Tuning an antibody against ribosomal protein uS10

The target is eukaryotic small ribosomal subunit protein uS10: MAYVKKDKATPLEKQTVRVTISSRNPKAAESVTSTFLSRAREEKVTVRGPVRLPTRTLKITTRKTPCGNGTNTWDTFELKIYKRIMDLEAPADKVKTISGFIIDPGVHVAITIPDRS

The starting antibody Fv, numbered sequentially along each chain, is: VH: EVQLVESGGGLVQPGGSLRLSCAASGFTLSDFIMNWVRQAPGKGLEWVGEINILLGIITTHYAESVKGRFTISRDDSKNSLYLQMNSLKTEDTAVYYCAREDSGEFFDYYGYGHFHPWGQGTTVTVSS VL: DIVMTQTPLSLSVTPGQPASISCKSSQSVKDDEGIDWLNWVLQKPGQSPQRLIYEASKRSSGVPDRFSGSGSGTDFTLKISRVEAEDVGVYYCMQLNLPPTFGQGTKLEIK

Structure prediction before any mutation:
């Protein structure tokens, strides 16, 4: 049996794509996660996860006094980071469709291909 | 298939140093919190430390019993995790595991119920 | 540090009978989103640990439904509805807030 190649009409192959969502705002992270899930359902894309990572805190220490007059004082700021990861099994055009919405400021989204080596 | 393989264990004298390695396959280390956990002979599990990325910043944390002596690092090009152990004590004798922290079910994407988020362990013996 | 206390430390169970393991934490393991960061881990003889339950009550993939987790905040329970020979080993609860800590372990044996 001979197979005919279709150069310009060939559907894109499904691949595993990882969506990583991080934010200091847990409600914004959940909203973005839910939007990805809803749009993946509309495109009939298989979704694995989401998984949650344990919440961790960044501590950032800065100097308070701008002029240096008086005692040295420090502010410590704590940032709780909420992270979720999901995998989509979809061709690249569907991934572009699913991710094509306005993401809340302060939410970081990374879309990557998982390492298979 | 998700897999973690530890290596580098051995016999070392008190005060000595040893470097453990953990090779990961089937996932990207930087996406997850990675841990070292140890188990002394006949004892329970004890957390040693973690490495994570928070907003692009690499963070590490250590159990009080190893703080200042042990260092966790990684090499993203090799998808590998390391534990540098210095000033070893007899109390550090244990099987050392690397483990992935998550609350998910990604494992069934690469094979249902057939991989473990813990490695098989590597044995470190600190003895005179 | 959050201290995890398991009871009992040893169980001997007739096959087909239920088993129950309690885990109590010295502080809440619940985060400000309401997630209980509590795993149950089984170490079978001669093997590395494996995760059974995450987020206090969710079964990991491939874990039989005879295993169930419950509880919230500081009090958690792992139940096995019908113990089988393959269930022997040491069960640990583990909390995932920093620094992560384990319970002492509960050794399950068959009578």
């Amino acid at each position: 049996m001979a197979y005919v190649k279709k150069d310009k009409a060939t559907p894109l192959e499904k691949q595993t794509v990882r969506v990583t969502i991080s934010s200091r705002n847990p409600k914004a992270a959940e909203s973005v996660t839910s939007t990805f899930l809803s749009r993946a359902r509309e495109e009939k894309v298989t979704v694995r996860g989401p998984v949650r990572l344990p919440t961790r805190t960044l501590k950032i220490t800065t100097r308070k006094t701008p002029c240096g007059n008086g005692t040295n004082t420090w502010d410590t700021f704590e940032l709780k980071i909420y992270k979720r990861i999901m995998d989509l099994e979809a061709p690249a055009d569907k991934v572009k469709t699913i991710s094509g919405f306005i993401i809340d400021p302060g939410v970081h989204v990374a879309i990557t291909i998982p390492d298979r080596s | 298939e998700v897999q973690l393989v530890e290596s580098g264990g051995g016999l070392v004298q008190p005060g000595g140093s040893l470097r453990l390695s953990c090779a990961a396959s089937g996932f990207t280390l930087s996406d997850f919190i990675m841990n070292w956990v140890r188990q002394a002979p006949g004892k329970g599990l004890e957390w040693v430390g973690e490495i994570n990325i928070l907003l692009g910043i690499i963070t590490t944390h250590y159990a009080e019993s190893v703080k200042g002596r042990f260092t966790i690092s990684r090499d993203d090009s090799k998808n590998s995790l390391y534990l540098q152990m210095n000033s070893l004590k007899t109390e550090d004798t244990a099987v050392y595991y690397c483990a992935r922290e998550d609350s998910g079910e990604f494992f069934d994407y690469y094979g249902y119920g057939h991989f473990h988020p813990w490695g098989q362990g590597t044995t470190v013996t600190v003895s005179s | 540090d959050i201290v995890m206390t398991q009871t009992p430390l040893s169980l001997s169970v007739t096959p087909g009978q239920p088993a129950s393991i309690s885990c109590k934490s010295s502080q809440s393991v619940k985060d400000d989103e309401g997630i209980d960061w509590l795993n149950w881990v089984l170490q079978k003889p001669g093997q590395s640990p494996q995760r059974l339950i995450y987020e206090a009550s969710k079964r990991s993939s491939g874990v039989p439904d005879r295993f169930s987790g419950s509880g919230s905040g500081t009090d958690f329970t792992l139940k096995i509805s019908r113990v089988e020979a393959e269930d022997v080993g040491v069960y640990y609860c583990m909390q995932l807030n920093l620094p992560p800590t384990f319970g002492q372990g509960t050794k399950l044996e068959i009578k």

All structures and outcomes here come from computer prediction, not from an assay.

The first round tries H:Asp108Tyr (H: and L: mark the heavy and light chains; target residues have no prefix). This CDR-H3 aspartate has no lasting contact with the target. Is the antibody predicted to bind better with the mutation?

Result: No, far worse. The variant cannot be placed on the target with confidence. Direct contacts do not explain this, though the aspartate may help shape its loop. The starting design remains the parent, which changes only when a mutation improves on it.

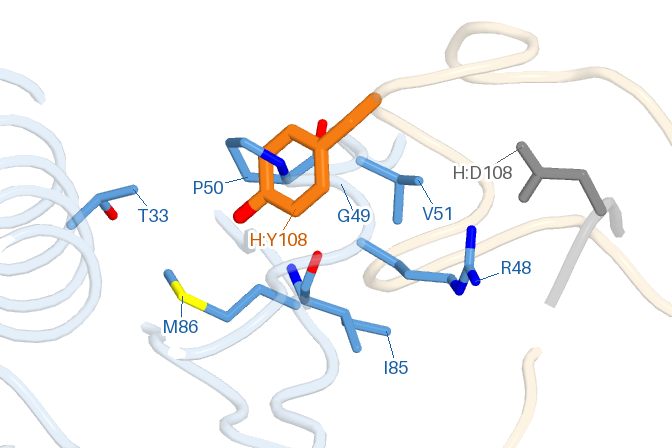
H:Asp108Tyr is overlaid on the parent's pose near Arg48, Val51 and Ile85, with the old side chain gray, the new one orange and target residues blue. The close-ups each come from a single predicted structure, whose polar contacts are dashed; the text goes by what most predictions agree on, which may be fewer bonds.

L:Leu98, in CDR-L3, rests against Arg56. Would you expect L:Leu98Pro to bind less or more avidly than the parent?

Result: Much less avidly, by prediction. No reliable binding arrangement emerges. Proline is shorter and restricts the backbone, so it may both withdraw support from Arg56 and distort the loop.

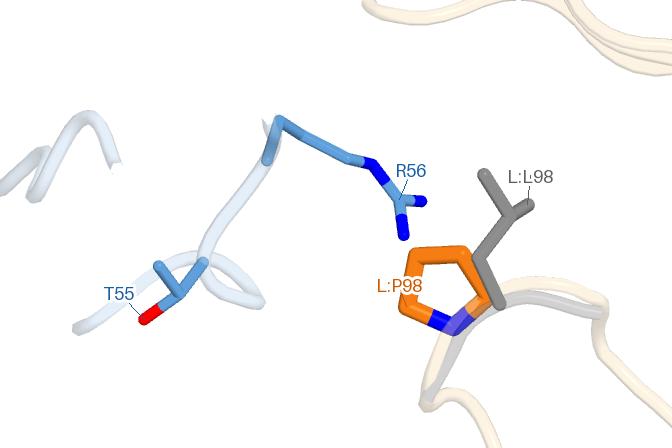
L:Leu98Pro is shown with Thr55 and Arg56.

L:Trp37, in CDR-L1, lies across Arg52, Leu53 and Pro54. True or false: L:Trp37Gln strengthens predicted binding.

Result: False; modelled binding weakens. The antibody's position becomes uncertain. A slim, polar glutamine probably cannot replace the broad indole ring along this stretch.

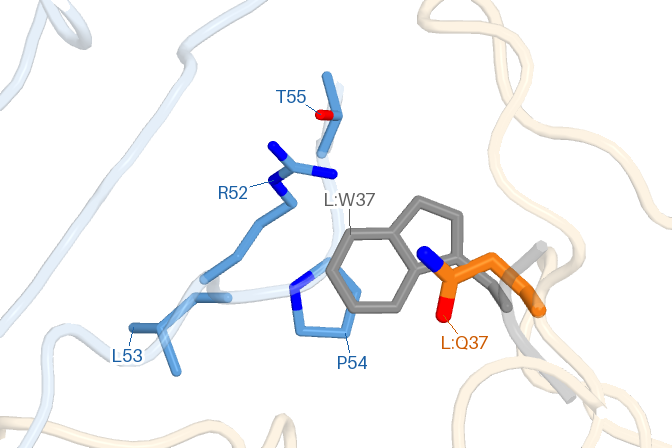
L:Trp37Gln appears beside Arg52, Leu53 and Pro54.

L:Glu33, also in CDR-L1, touches Pro26 and Tyr82 and forms a salt bridge with Arg84. Does L:Glu33Gly improve computed binding?

Result: Yes, it does, and the variant becomes the parent. Glycine only grazes Pro26 and Tyr82, and the salt bridge is gone. Elsewhere H:Asp102 gains contact with Val51, while H:Phe32 leaves Ile85 and hydrogen bonds from H:Asp31 to Lys83 and L:Asp32 to Tyr82 disappear. These changes hardly explain a gain; perhaps glycine lets the loop relax.

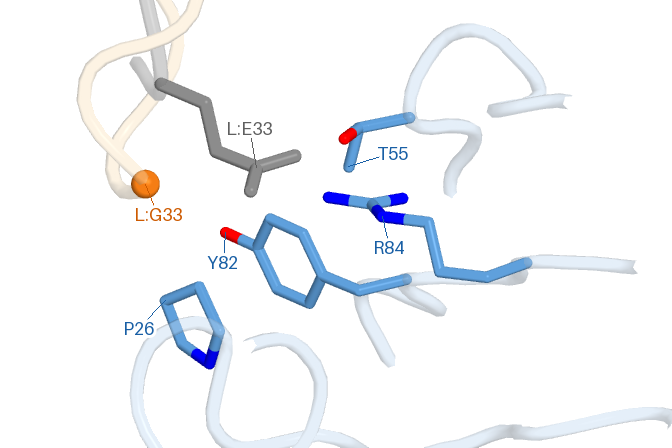
L:Glu33Gly is drawn with Pro26, Tyr82 and Arg84.

H:Tyr109, in CDR-H3, touches Thr16 in the starting design but has no consistent partner in this parent. Should H:Tyr109Gly bind less or more avidly?

Result: Far less avidly, the prediction says. No dependable complex forms. Contacts offer no explanation, but trading a large ring for flexible glycine may loosen the loop.

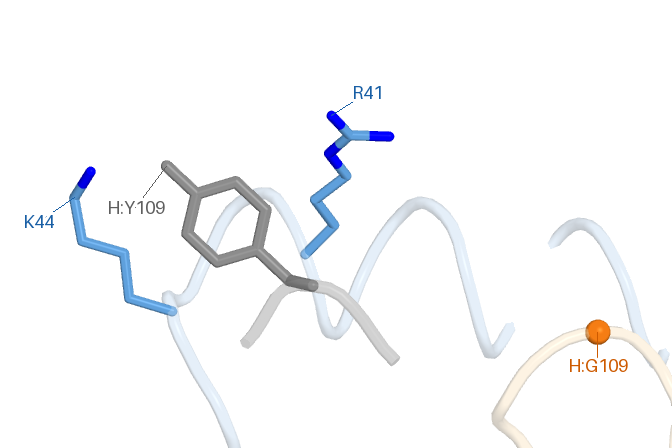
H:Tyr109Gly is laid onto the parent's pose, with Arg41 and Lys44.

H:Leu54, in CDR-H2, nestles against Arg56, Leu58 and Ile81. True or false: H:Leu54Trp tightens modelled binding.

Result: False; predicted binding is much weaker. The antibody has no clear placement, which suggests that tryptophan is too bulky for a patch that leucine fits.

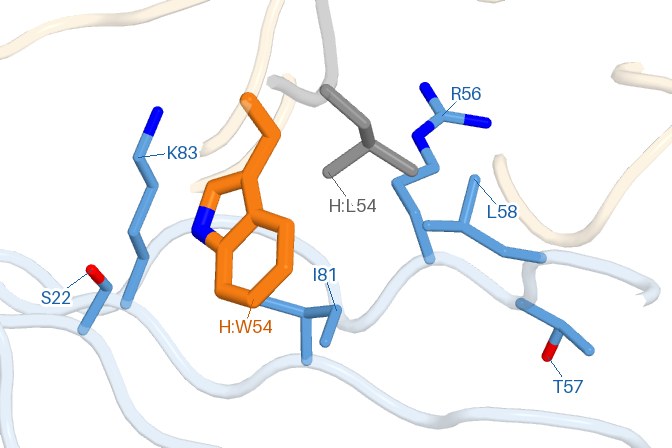
H:Leu54Trp is shown among Arg56, Leu58 and Ile81.

This round returns to L:Trp37, still covering Arg52, Leu53 and Pro54. Is binding expected to improve with L:Trp37Phe?

Result: No, it is predicted to be far worse. The new contacts cannot be assigned reliably. Phenylalanine is aromatic, but may lack the reach of tryptophan's fused rings.

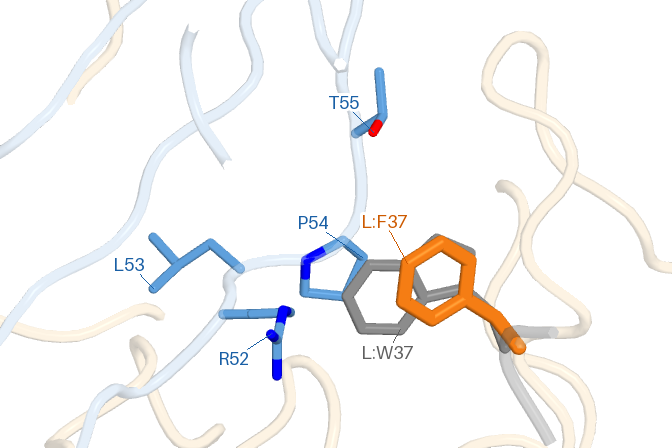
L:Trp37Phe is superimposed on the parent's pose beside Arg52, Leu53 and Pro54.

L:Asp31, in CDR-L1, makes a hydrogen bond to Thr55. Would L:Asp31Lys bind less or more avidly than the parent?

Result: Much less avidly, as computed. The variant finds no convincing position. Lysine's side chain cannot accept a hydrogen bond, and its positive charge probably suits this arginine-rich surface poorly.

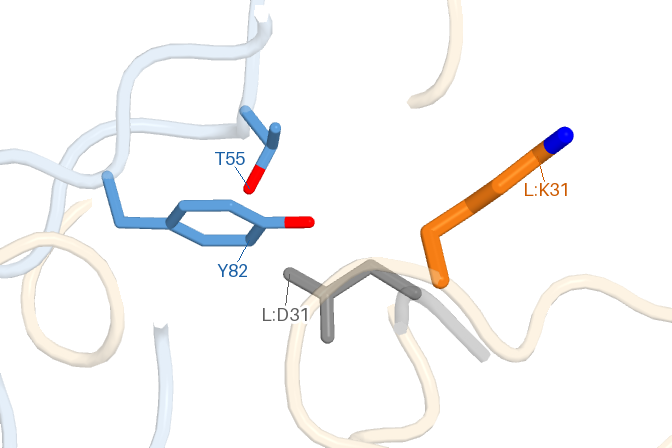
L:Asp31Lys is overlaid on the parent's pose near Thr55 and Tyr82.

H:Ile33, in CDR-H1, leans on Pro54 and Arg56. True or false: H:Ile33Leu strengthens predicted binding.

Result: True, modelled binding improves, and the mutation joins L:Glu33Gly in the parent. Leucine keeps those partners and also reaches Leu53, plausibly because it branches farther from the backbone. H:Thr28 gains a backbone hydrogen bond to Arg18 and contact with Pro114, and H:Asp31 recovers its bond to Lys83, although H:Glu101 loses its salt bridge with Arg56.

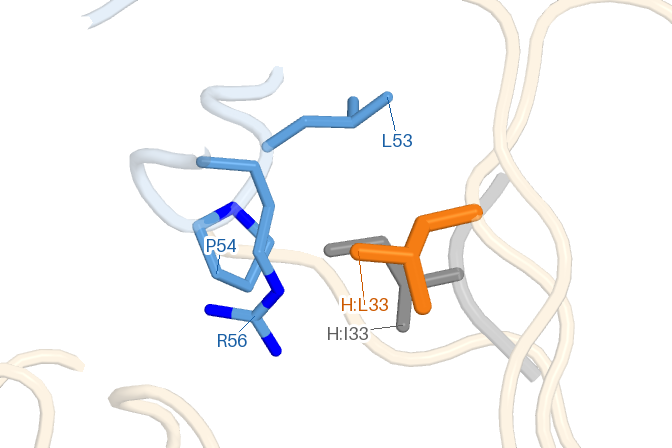
H:Ile33Leu appears with Leu53, Pro54 and Arg56.

H:Phe106, in CDR-H3, spreads over Arg48, Val51, Ile85, Met86 and Asp87. Does the modelled antibody bind better with H:Phe106Leu?

Result: No, worse. Leucine retains Arg48, Val51 and Asp87 but misses Ile85 and Met86, and H:Leu33 slips off Leu53. The ring seems necessary to reach those hydrophobic strand residues.

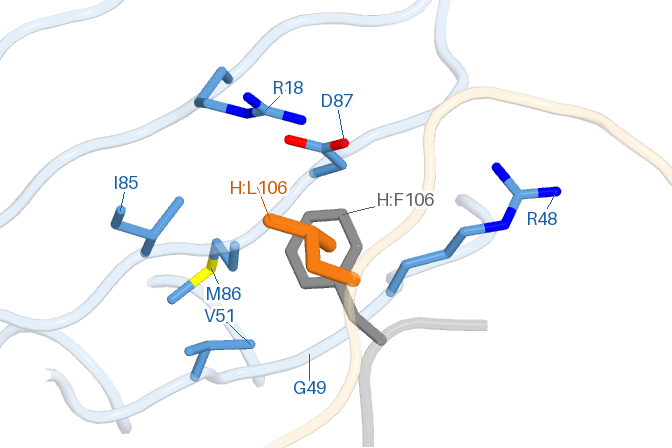
H:Phe106Leu is drawn with Arg48, Val51, Ile85, Met86 and Asp87.

L:Leu96, in CDR-L3, touches Pro54 and makes a backbone hydrogen bond to Arg56. Do you expect L:Leu96His to bind less or more avidly?

Result: Far less avidly, in the prediction. The complex is too uncertain to interpret. A polar imidazole is probably a poorer partner than leucine for the nonpolar ring of Pro54.

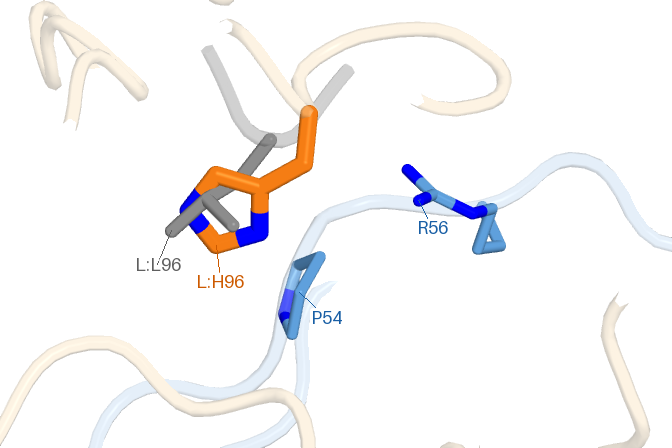
L:Leu96His is shown beside Pro54 and Arg56.

L:Trp37Tyr puts a phenol in place of the indole over Arg52, Leu53 and Pro54. True or false: this strengthens computed binding.

Result: False; predicted binding falls sharply, with no trustworthy placement. Since glutamine, phenylalanine and tyrosine all lose, the indole's particular size and shape appear to matter more than aromaticity or hydrogen bonding alone.

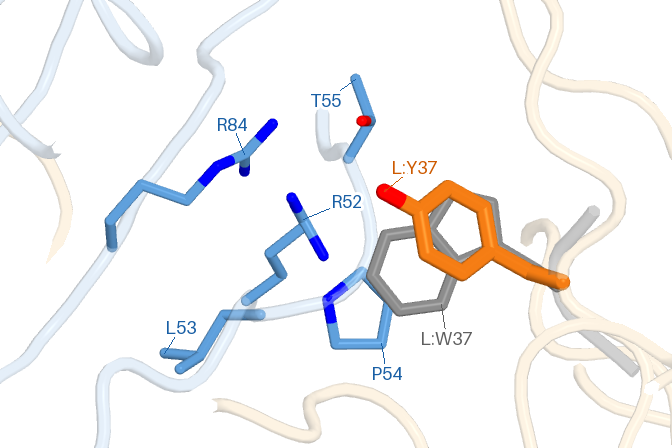
L:Trp37Tyr is laid onto the parent's pose near Arg52, Leu53, Pro54 and Arg84.

H:Leu33 now contacts Leu53, Pro54 and Arg56. Is the antibody predicted to bind better with H:Leu33Met?

Result: No, worse. Methionine keeps Pro54 and Arg56 but misses Leu53, and H:Thr28 loses Arg18 and Pro114. Isoleucine also lacks these contacts, so leucine's forked tip is the likely advantage.

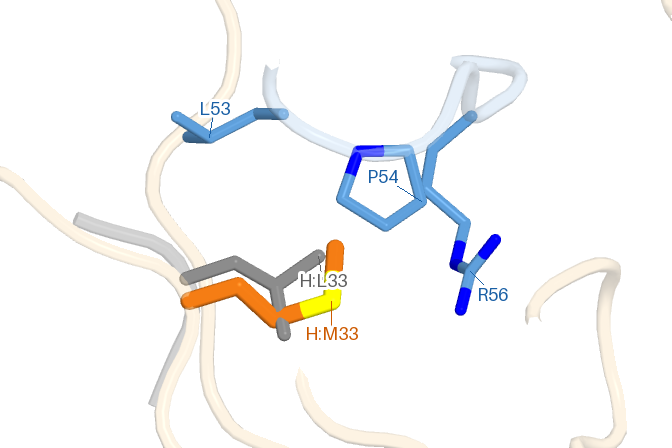
H:Leu33Met is drawn against Leu53, Pro54 and Arg56.

H:Asp102, in CDR-H3, sits against Val51. Should H:Asp102Ala bind less or more avidly than the parent?

Result: Less avidly, as modelled. Alanine still touches Val51 and H:Phe106 picks up Gly49, but H:Leu33 loses Leu53 and H:Leu55 loses His108. The aspartate may help position the heavy-chain loops.

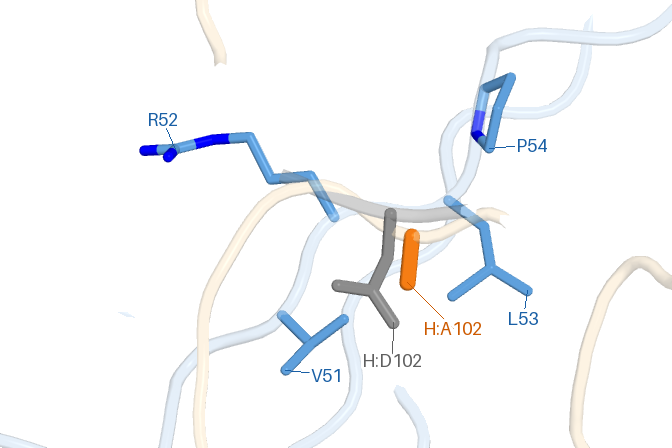
H:Asp102Ala appears with Val51, Arg52, Leu53 and Pro54.

H:Asp102Leu gives that same neighbor of Val51 a larger hydrophobic side chain. True or false: predicted binding strengthens.

Result: False; it becomes far weaker. Leucine holds no stable target contact, H:Thr28 loses Arg18 and Pro114, and H:Asp31 no longer rests on Arg18. Taken with alanine, this suggests that aspartate's polarity matters even beside a valine.

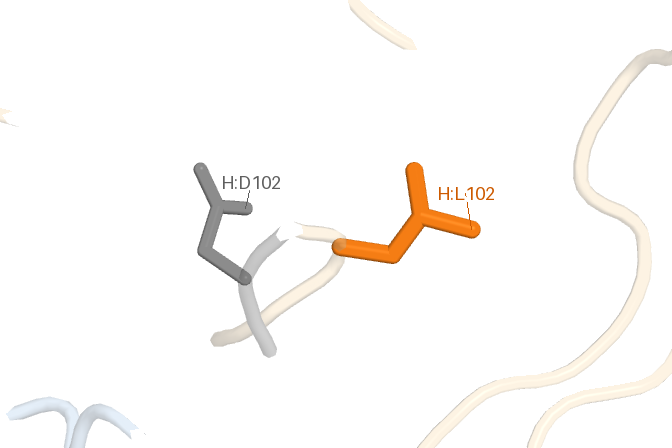
H:Asp102Leu is shown with the parent laid onto the new pose and no target residue near enough to draw.

H:Leu54 still fits against Arg56, Leu58 and Ile81. Does H:Leu54Lys give better computed binding?

Result: No, far worse. No well-defined complex results. Lysine would bring positive charge next to Arg56 and onto a hydrophobic patch, and with tryptophan also losing, the site seems to favor a moderate, nonpolar side chain.

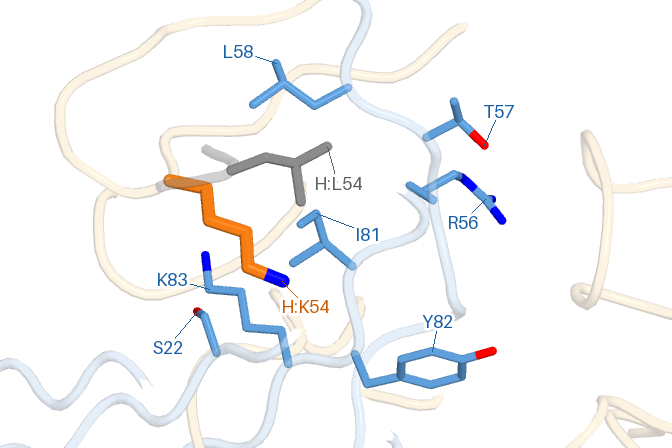
H:Leu54Lys is superimposed on the parent's pose among Arg56, Leu58, Ile81 and Lys83.

H:Leu55, in CDR-H2, meets Leu58, Ile81 and His108. Would you expect H:Leu55Ile to bind less or more avidly?

Result: Much less avidly, by prediction. The antibody shifts on the target, leaving isoleucine without a consistent partner. H:Thr28 loses Arg18 and Pro114, and H:Phe106 leaves Val51. Branching next to the backbone may disturb this loop's fit.

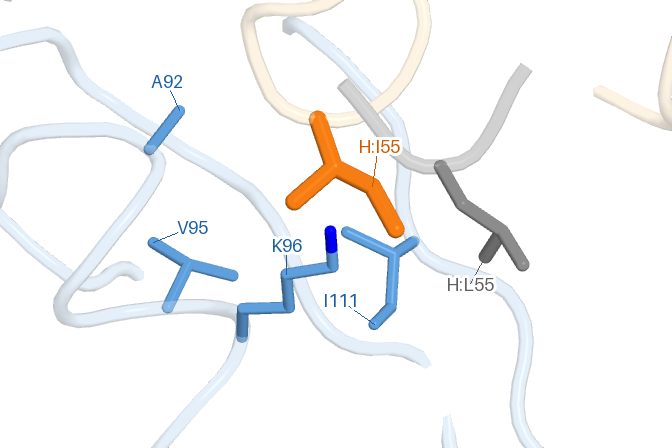
H:Leu55Ile is shown with the parent laid onto the new pose, near Ala92, Val95, Lys96 and Ile111.

The best design carries L:Glu33Gly + H:Ile33Leu and is predicted to bind far better than the start: VH: EVQLVESGGGLVQPGGSLRLSCAASGFTLSDFLMNWVRQAPGKGLEWVGEINILLGIITTHYAESVKGRFTISRDDSKNSLYLQMNSLKTEDTAVYYCAREDSGEFFDYYGYGHFHPWGQGTTVTVSS VL: DIVMTQTPLSLSVTPGQPASISCKSSQSVKDDGGIDWLNWVLQKPGQSPQRLIYEASKRSSGVPDRFSGSGSGTDFTLKISRVEAEDVGVYYCMQLNLPPTFGQGTKLEIK

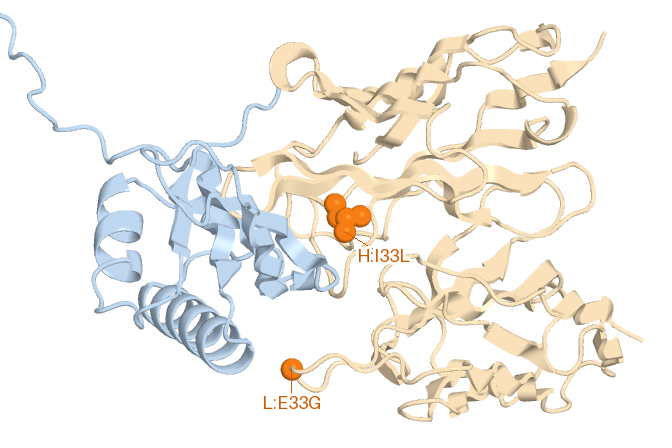
The final complex shows the target in pale blue and the antibody in pale orange, with orange spheres marking L:Glu33Gly + H:Ile33Leu.

For this target, the predictions favor closely fitted nonpolar side chains around the stretch from Arg52 to Arg56: tryptophan at L:37 and leucines at H:33, L:96 and L:98. They also favor leucines at H:54 and H:55 against Leu58 and Ile81, and phenylalanine at H:106 reaching Ile85 and Met86. Acidic residues complement the basic surface in the final model, pairing H:Asp31 with Arg18, H:Glu50 with Arg56, L:Asp32 with Lys80 and L:Glu55 with Arg52, while L:Asp31 bonds to Thr55. At L:33, however, glycine is preferred to a salt-bridging glutamate.

The predictions argue against lysine at L:31 or H:54, extra bulk at H:54, and smaller side chains at L:37 or H:106. They also favor keeping H:Asp102, H:Asp108 and H:Tyr109, however little these touch the target. Even leucine and isoleucine should not be treated as interchangeable, since leucine is preferred at both H:33 and H:55.